# Tuning a nanobody against orotate phosphoribosyltransferase

The target was orotate phosphoribosyltransferase from Desulforamulus reducens, an enzyme of pyrimidine synthesis. The binding site combined an N-terminal helix, neighbouring strands and loops, and a stretch near the C-terminus.

Target sequence: MNREEIIDIFTKTGAMLSGHFRLTSGKHSNRYFQCAQVLQHPQYTQKLCQELANRFENQGVQTVIGPAMGGILVSYEVARSLGVRSLFTERENGKMSLRRSFSLQPGEKVLVVEDVITTGGSVAEVIEVVKSLGGEVVGVGVLVDRSNGKANLGVRTEALLTVSVETYDPDNCPLCDQGLPAVKPGSRQIT

Starting nanobody: QVQLVESGGGVVQTGDSLMLSCTVSGHIFISALMGWFRQTPRKQREFVAAIIEALGVTIYGNSVKGRFTVSRDNAKNMVYLRMNSLKPEDTAVYFCAVLQLTFKDKYSLKAAFYWGQGTQVTVSS

The two are predicted to dock like this:
């Protein structure tokens, strides 16, 4: 699967939009991004997660793990492609944890996955959970890296797409300079 | 690699209708913003209309709302501006525009504006 085919999936599902957007922070952006718009489509999720899994197929991965909620479907589909088990972490009292009687064996080789990373904070917490249980983190796989590769996770990180997030203050916005009206994505019905 | 060519401009009378077309060469994502701007002799480029097909969203400038309609034909790779009830104040050069993602390099995407050359619309009183 080439990069153009990957971006076609994100654009045709509405997960990645070009325009002039006003974000809840008050900043302006030339992009709006919602990965759940892809994940609602099992056929697209399977294709993307198979491509991500292929990047790790010779790494001895024994288990795939991702944080709830966004990482659950990605973990499942990547694990299916690799032929291994799928787990997920959850927050318990604000702390990332492995629940549901899930466990890891000491030295177990684990791939950590997520749908989107911005700073990588949630993934970093999952990495620490895996290490605290004696697991070995082989790497991180994400569908989209919105940090443009700047998230430093200390392990091999693979992203299907890497995107520079361009945000602007409202008083210094090139999109405003072009005369394009800003829209707030959540204020209109998207179906 | 995206190129835009407008057509359909001309001289019409007040109250007439006119349809502008924009032929797009290159790949356009359904998530792209496509639209129309105009420039009058008074200099400021004015937003006219835009569509984001993936959202089902159309946006119009206040001076044209209710009179103009923007639409997109994905199969023909075209965007249209239907202009009804034309006024002398609508006299301008009309530009087609696209804002969409493109590859900056192997690892980066960016949004880029693409502009057509413009087509003149002149509305006689």

Positions are numbered sequentially along each chain, without an antibody numbering scheme. All structures and binding outcomes here are computational predictions, and none was measured. Each variant made one swap in the parent sequence, meaning the best design up to that point.

## 1. F to L at position 103

The binder's F103, in CDR3, rested against target R3 and I7. Once leucine replaced it, the predicted interaction was undermined. No reliable pose emerged, so any explanation is tentative, but leucine may cover this helix less well than a broad ring.

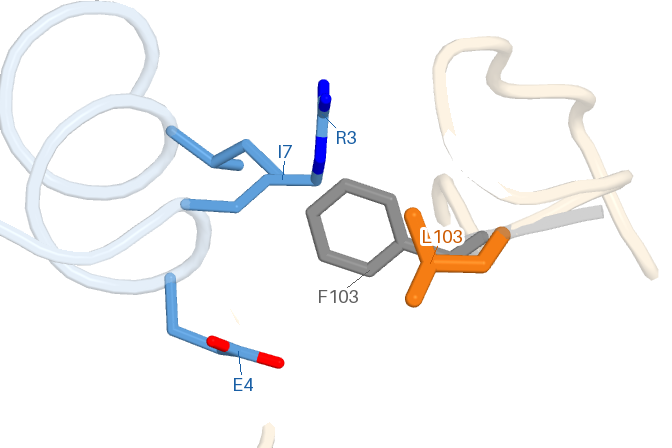
F to L at position 103 beside target R3, E4 and I7, with the old side chain gray, the new one orange and target residues blue. Only one of the repeated predictions is pictured each time, with dashes for its possible hydrogen bonds; the description keeps to bonds found in a majority of the models.

## 2. S to I at position 108

S108, also in CDR3, only grazed target N148, T162 and S164. In this binder, isoleucine reduced predicted binding. The complex could not be modelled with confidence; a bulky hydrophobe may be a poor match for these polar neighbours.

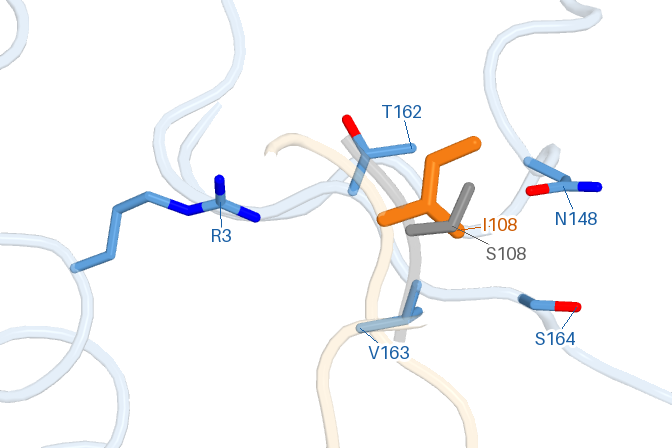
S to I at position 108, with target N148, T162 and S164.

## 3. L to T at position 99

L99 in CDR3 lay against target G19. The threonine variant looked like a worse binder than the parent in the prediction. Its placement was uncertain, perhaps because threonine's shorter side chain offered too little surface.

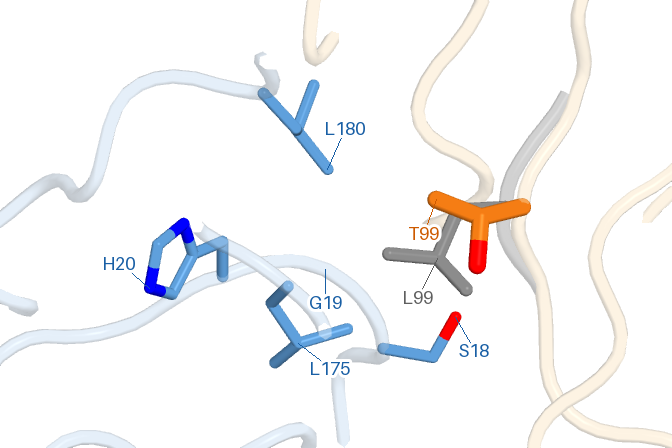
L to T at position 99, with target S18, G19 and L175.

## 4. F to I at position 113

F113, late in CDR3, leaned on target Q178. The isoleucine variant was predicted to bind less tightly than the parent. There was no dependable pose to inspect, though losing the flat aromatic face is a plausible cause.

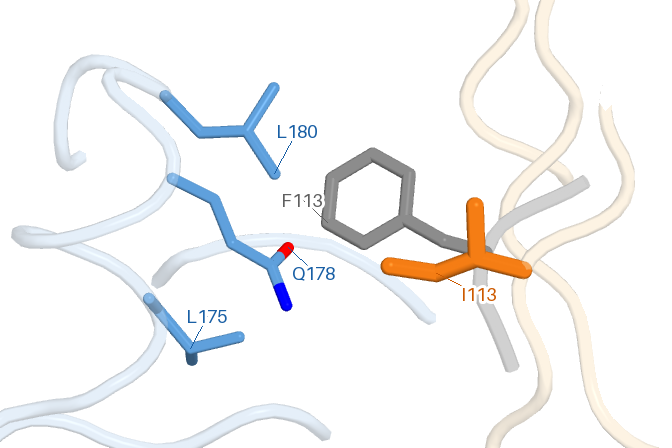
F to I at position 113, with target L175, Q178 and L180.

## 5. L to I at position 99

This swap turned L99, the binder's contact with target G19, into its isomer. With isoleucine in place, the modelled interaction weakened, and no convincing pose was found. Isoleucine and threonine both branch next to the backbone, a shape this position may not accommodate.

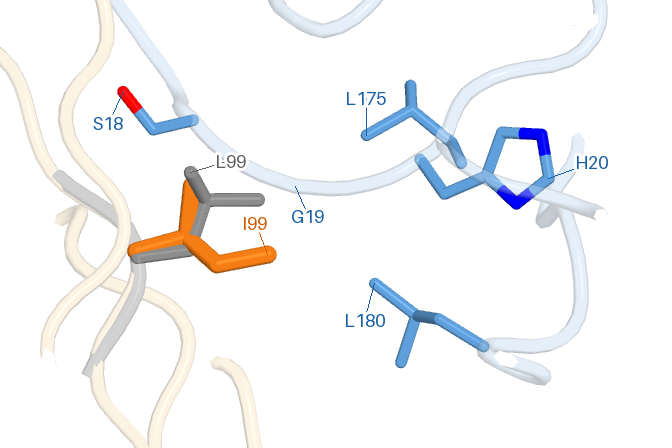
L to I at position 99, with target S18, G19 and L175.

## 6. Q to P at position 100

Q100 in CDR3 made only glancing contact with target S18. Proline boosted predicted binding by a large margin, and this variant became the parent sequence.

P100 still just brushed S18, but the pose moved. Binder S31 gained a hydrogen bond to the target's T11 backbone, binder L33 gained a backbone hydrogen bond to S18, and binder I52 met target F21. Some contacts disappeared, including binder F29 on target I7. Proline restricts backbone motion, so it probably helped by shaping the loop.

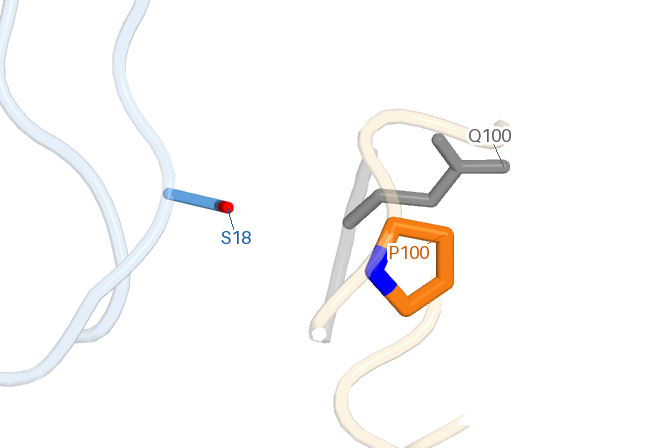
Q to P at position 100, with target S18.

## 7. L to G at position 99

In the new parent, L99 touched target S18 and G19, and its backbone hydrogen-bonded to S18. The glycine variant looked like a far worse binder in the model.

G99 held no lasting contact, the pose shifted, and binder S31 and L33 lost backbone hydrogen bonds to S18. Removing the side chain likely both emptied a space and loosened the loop.

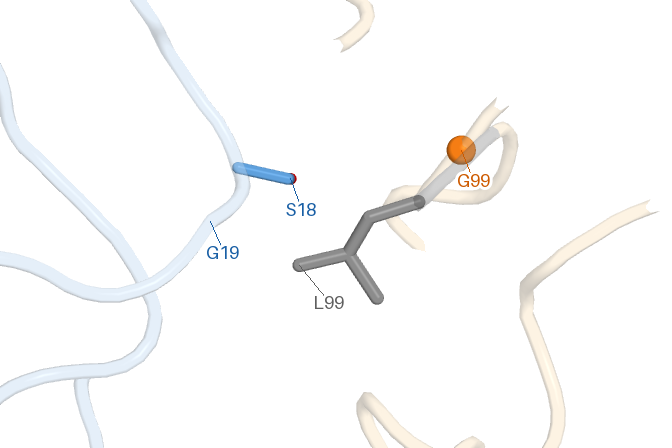
L to G at position 99, with target S18 and G19.

## 8. L to K at position 101

L101 in CDR3 nestled among target T11, M16, L17 and S18. The lysine variant was predicted to bind much less tightly than the parent. It gave no trustworthy pose, possibly because burying a charge beside methionine and leucine is costly.

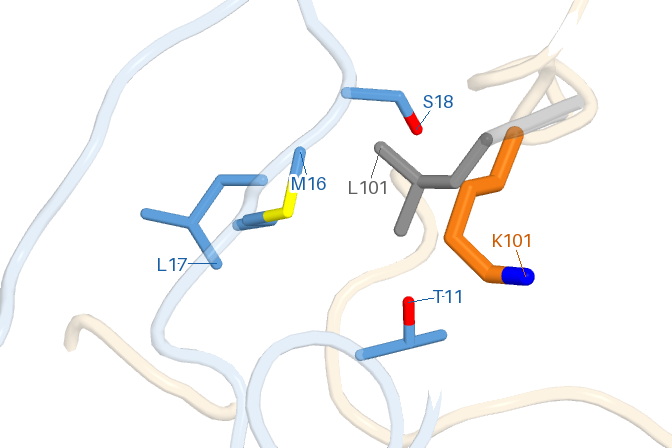
L to K at position 101, with target T11, M16, L17 and S18.

## 9. F to S at position 29

F29 in CDR1 sat against target T11 and K12. Once serine was introduced, the predicted interaction was strengthened, and the swap was carried forward.

S29 hydrogen-bonded to the T11 backbone. Elsewhere, binder F113 picked up target L175, while binder Y107 stopped packing against target S164. A small hydroxyl seems to suit this polar part of the helix better than a greasy ring.

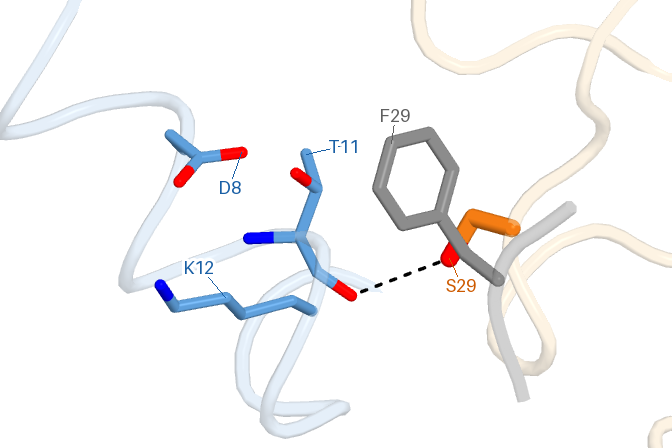
F to S at position 29, with target D8, T11 and K12.

## 10. F to Y at position 103

F103 now contacted target I7 and V163. In this binder, tyrosine sharply reduced predicted binding.

Y103 kept I7 but lost V163. Binder L101 also lost target M16, and a new salt bridge between binder K104 and target E166 did not compensate. The added hydroxyl probably fitted badly between hydrophobic side chains.

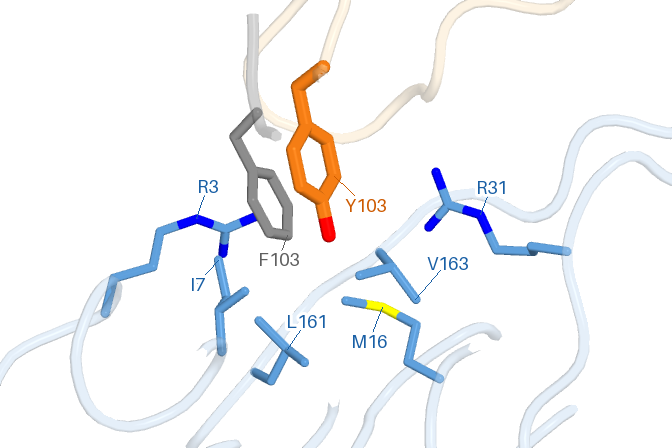
F to Y at position 103, with target I7, M16 and V163.

## 11. S to E at position 31

S31 in CDR1 hydrogen-bonded to the backbones of target T11 and G14, touched L17, and paired its own backbone with that of S18. The glutamate variant looked like a much poorer binder in the prediction.

E31 merely lay against T11 and K12, and binder L33 lost its backbone pairing with S18. Glutamate is longer and cannot donate serine's side-chain hydrogen bonds, which likely explains the loss.

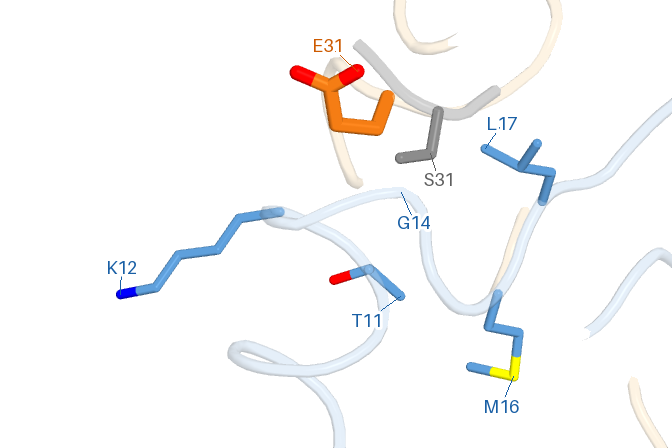
S to E at position 31, with target T11, K12, G14 and L17.

## 12. L to Q at position 109

L109 in CDR3 pressed against target R31 and V163. The glutamine variant was expected to bind less tightly than the parent.

Q109 only skimmed target N30, R31, E166 and Y168, and nearby CDR3 contacts rearranged. A polar amide is probably a poor substitute for leucine against valine and the aliphatic stem of arginine.

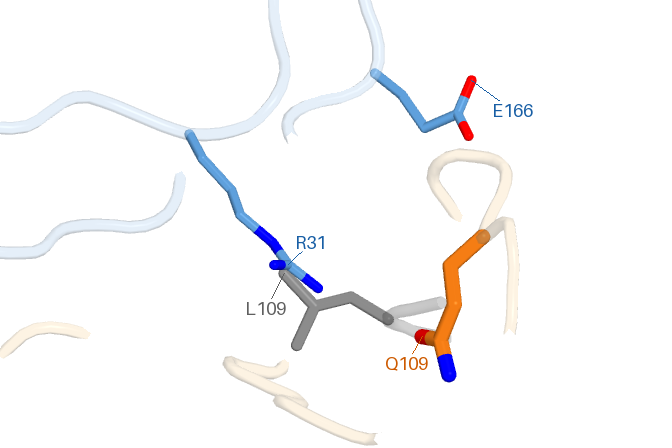
L to Q at position 109, with target R31 and E166 and the old binder overlaid on the new pose.

## 13. Y to Q at position 107

Y107 in CDR3 rested on target T162 and paired backbones with S164. With glutamine there, the modelled interaction was undermined.

Q107 made no persistent contact, and binder F103 came away from target I7 and V163. The ring may have held this stretch of the loop in place.

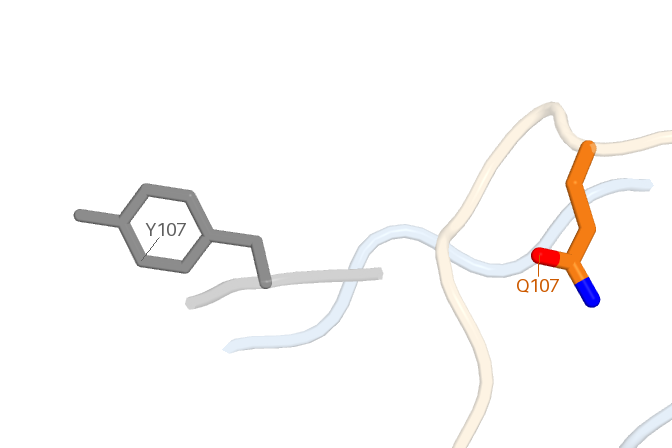
Y to Q at position 107, with the old binder overlaid on the new pose and no target residue near enough to draw.

## 14. L to Y at position 99

L99 still lay against target S18 and G19, with a backbone hydrogen bond to S18. Tyrosine boosted predicted binding, and this variant became the parent sequence.

Y99 kept that bond, hydrogen-bonded to target N30, and packed against N30, R31 and L175, although binder L33 lost its backbone pairing with S18. The longer side chain apparently reached a surface that leucine could not, with a polar partner available.

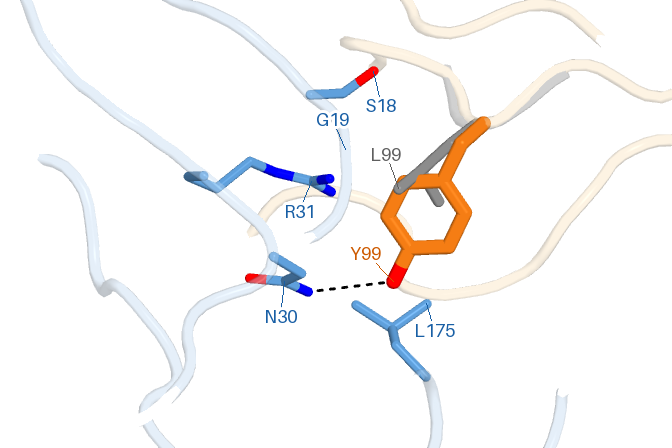
L to Y at position 99, with target S18, N30, R31 and L175.

## 15. F to Y at position 113

F113 sat against target L175 and Q178. The tyrosine variant looked like a far worse binder than the parent in the model.

Y113 only brushed target L180, and the pose moved. Binder I52 and L55 found new contacts, but S29 and S31 lost hydrogen bonds to the target backbone. The hydroxyl may have lacked room, though the contacts do not show why the shift was so extensive.

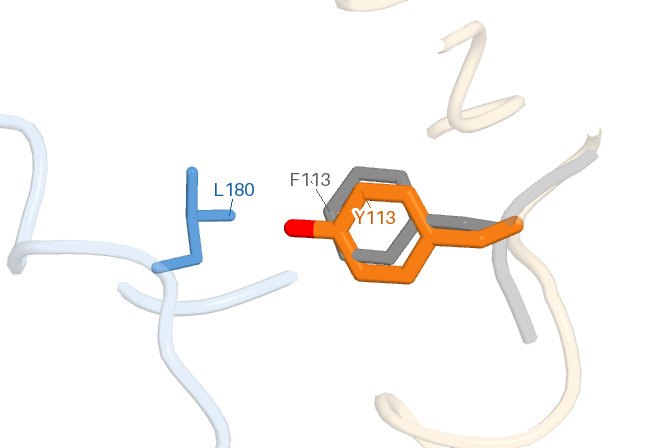
F to Y at position 113, with target L180 and the old binder overlaid on the new pose.

## 16. F to Y at position 103

This swap was repeated in the parent carrying Y99, where F103 still touched target I7 and V163. The variant was predicted to bind far less tightly.

Y103 contacted R3 and I7 and again lost V163, while binder S31 lost its hydrogen bonds to target T11 and G14. Similar results in both backgrounds suggest that this spot disfavors the hydroxyl.

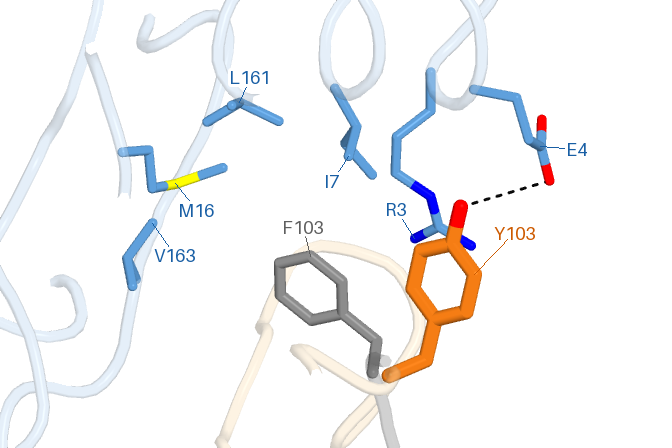
F to Y at position 103, with target R3, I7 and V163.

## What this target wants

The best design came from variant 14 and combined F to S at position 29, L to Y at position 99 and Q to P at position 100. It had a confidently modelled interface and far better predicted binding than the start.

Final nanobody: QVQLVESGGGVVQTGDSLMLSCTVSGHISISALMGWFRQTPRKQREFVAAIIEALGVTIYGNSVKGRFTVSRDNAKNMVYLRMNSLKPEDTAVYFCAVYPLTFKDKYSLKAAFYWGQGTQVTVSS

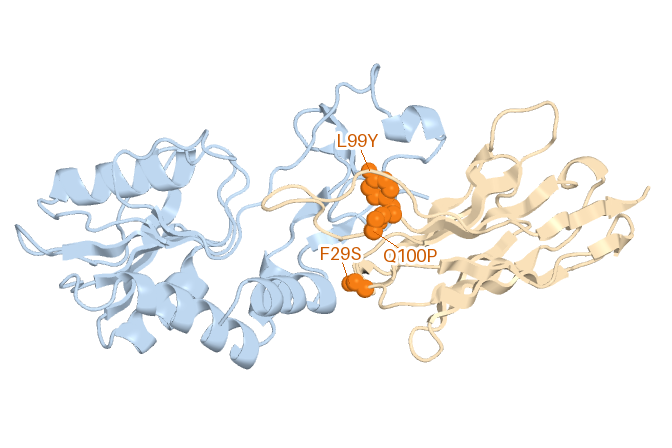
The final complex, with the target pale blue, the binder pale orange and the changed side chains as orange spheres.

In CDR1, the predictions favor small hydrogen-bond donors at positions 29 and 31, facing the target backbone around T11 and G14. In CDR3, they favor tyrosine at 99 to reach target N30, R31 and L175, with proline at 100, probably to set the loop's shape.

They also favor hydrophobic cover: L101 against target M16 and L17, F103 against I7 and V163, L109 against R31 and V163, and F113 against L175 and Q178. Y107 appears to support the loop beside target T162. Binder L33, F47, I52, L55 and I59 added packing but were never varied.

The predictions argue against glutamate at 31, lysine at 101, glutamine at 107 or 109, isoleucine at 108, and glycine or beta-branched residues at 99. At 103 and 113, phenylalanine beat both the aliphatic replacement tried and tyrosine, so even an added hydroxyl is best avoided there.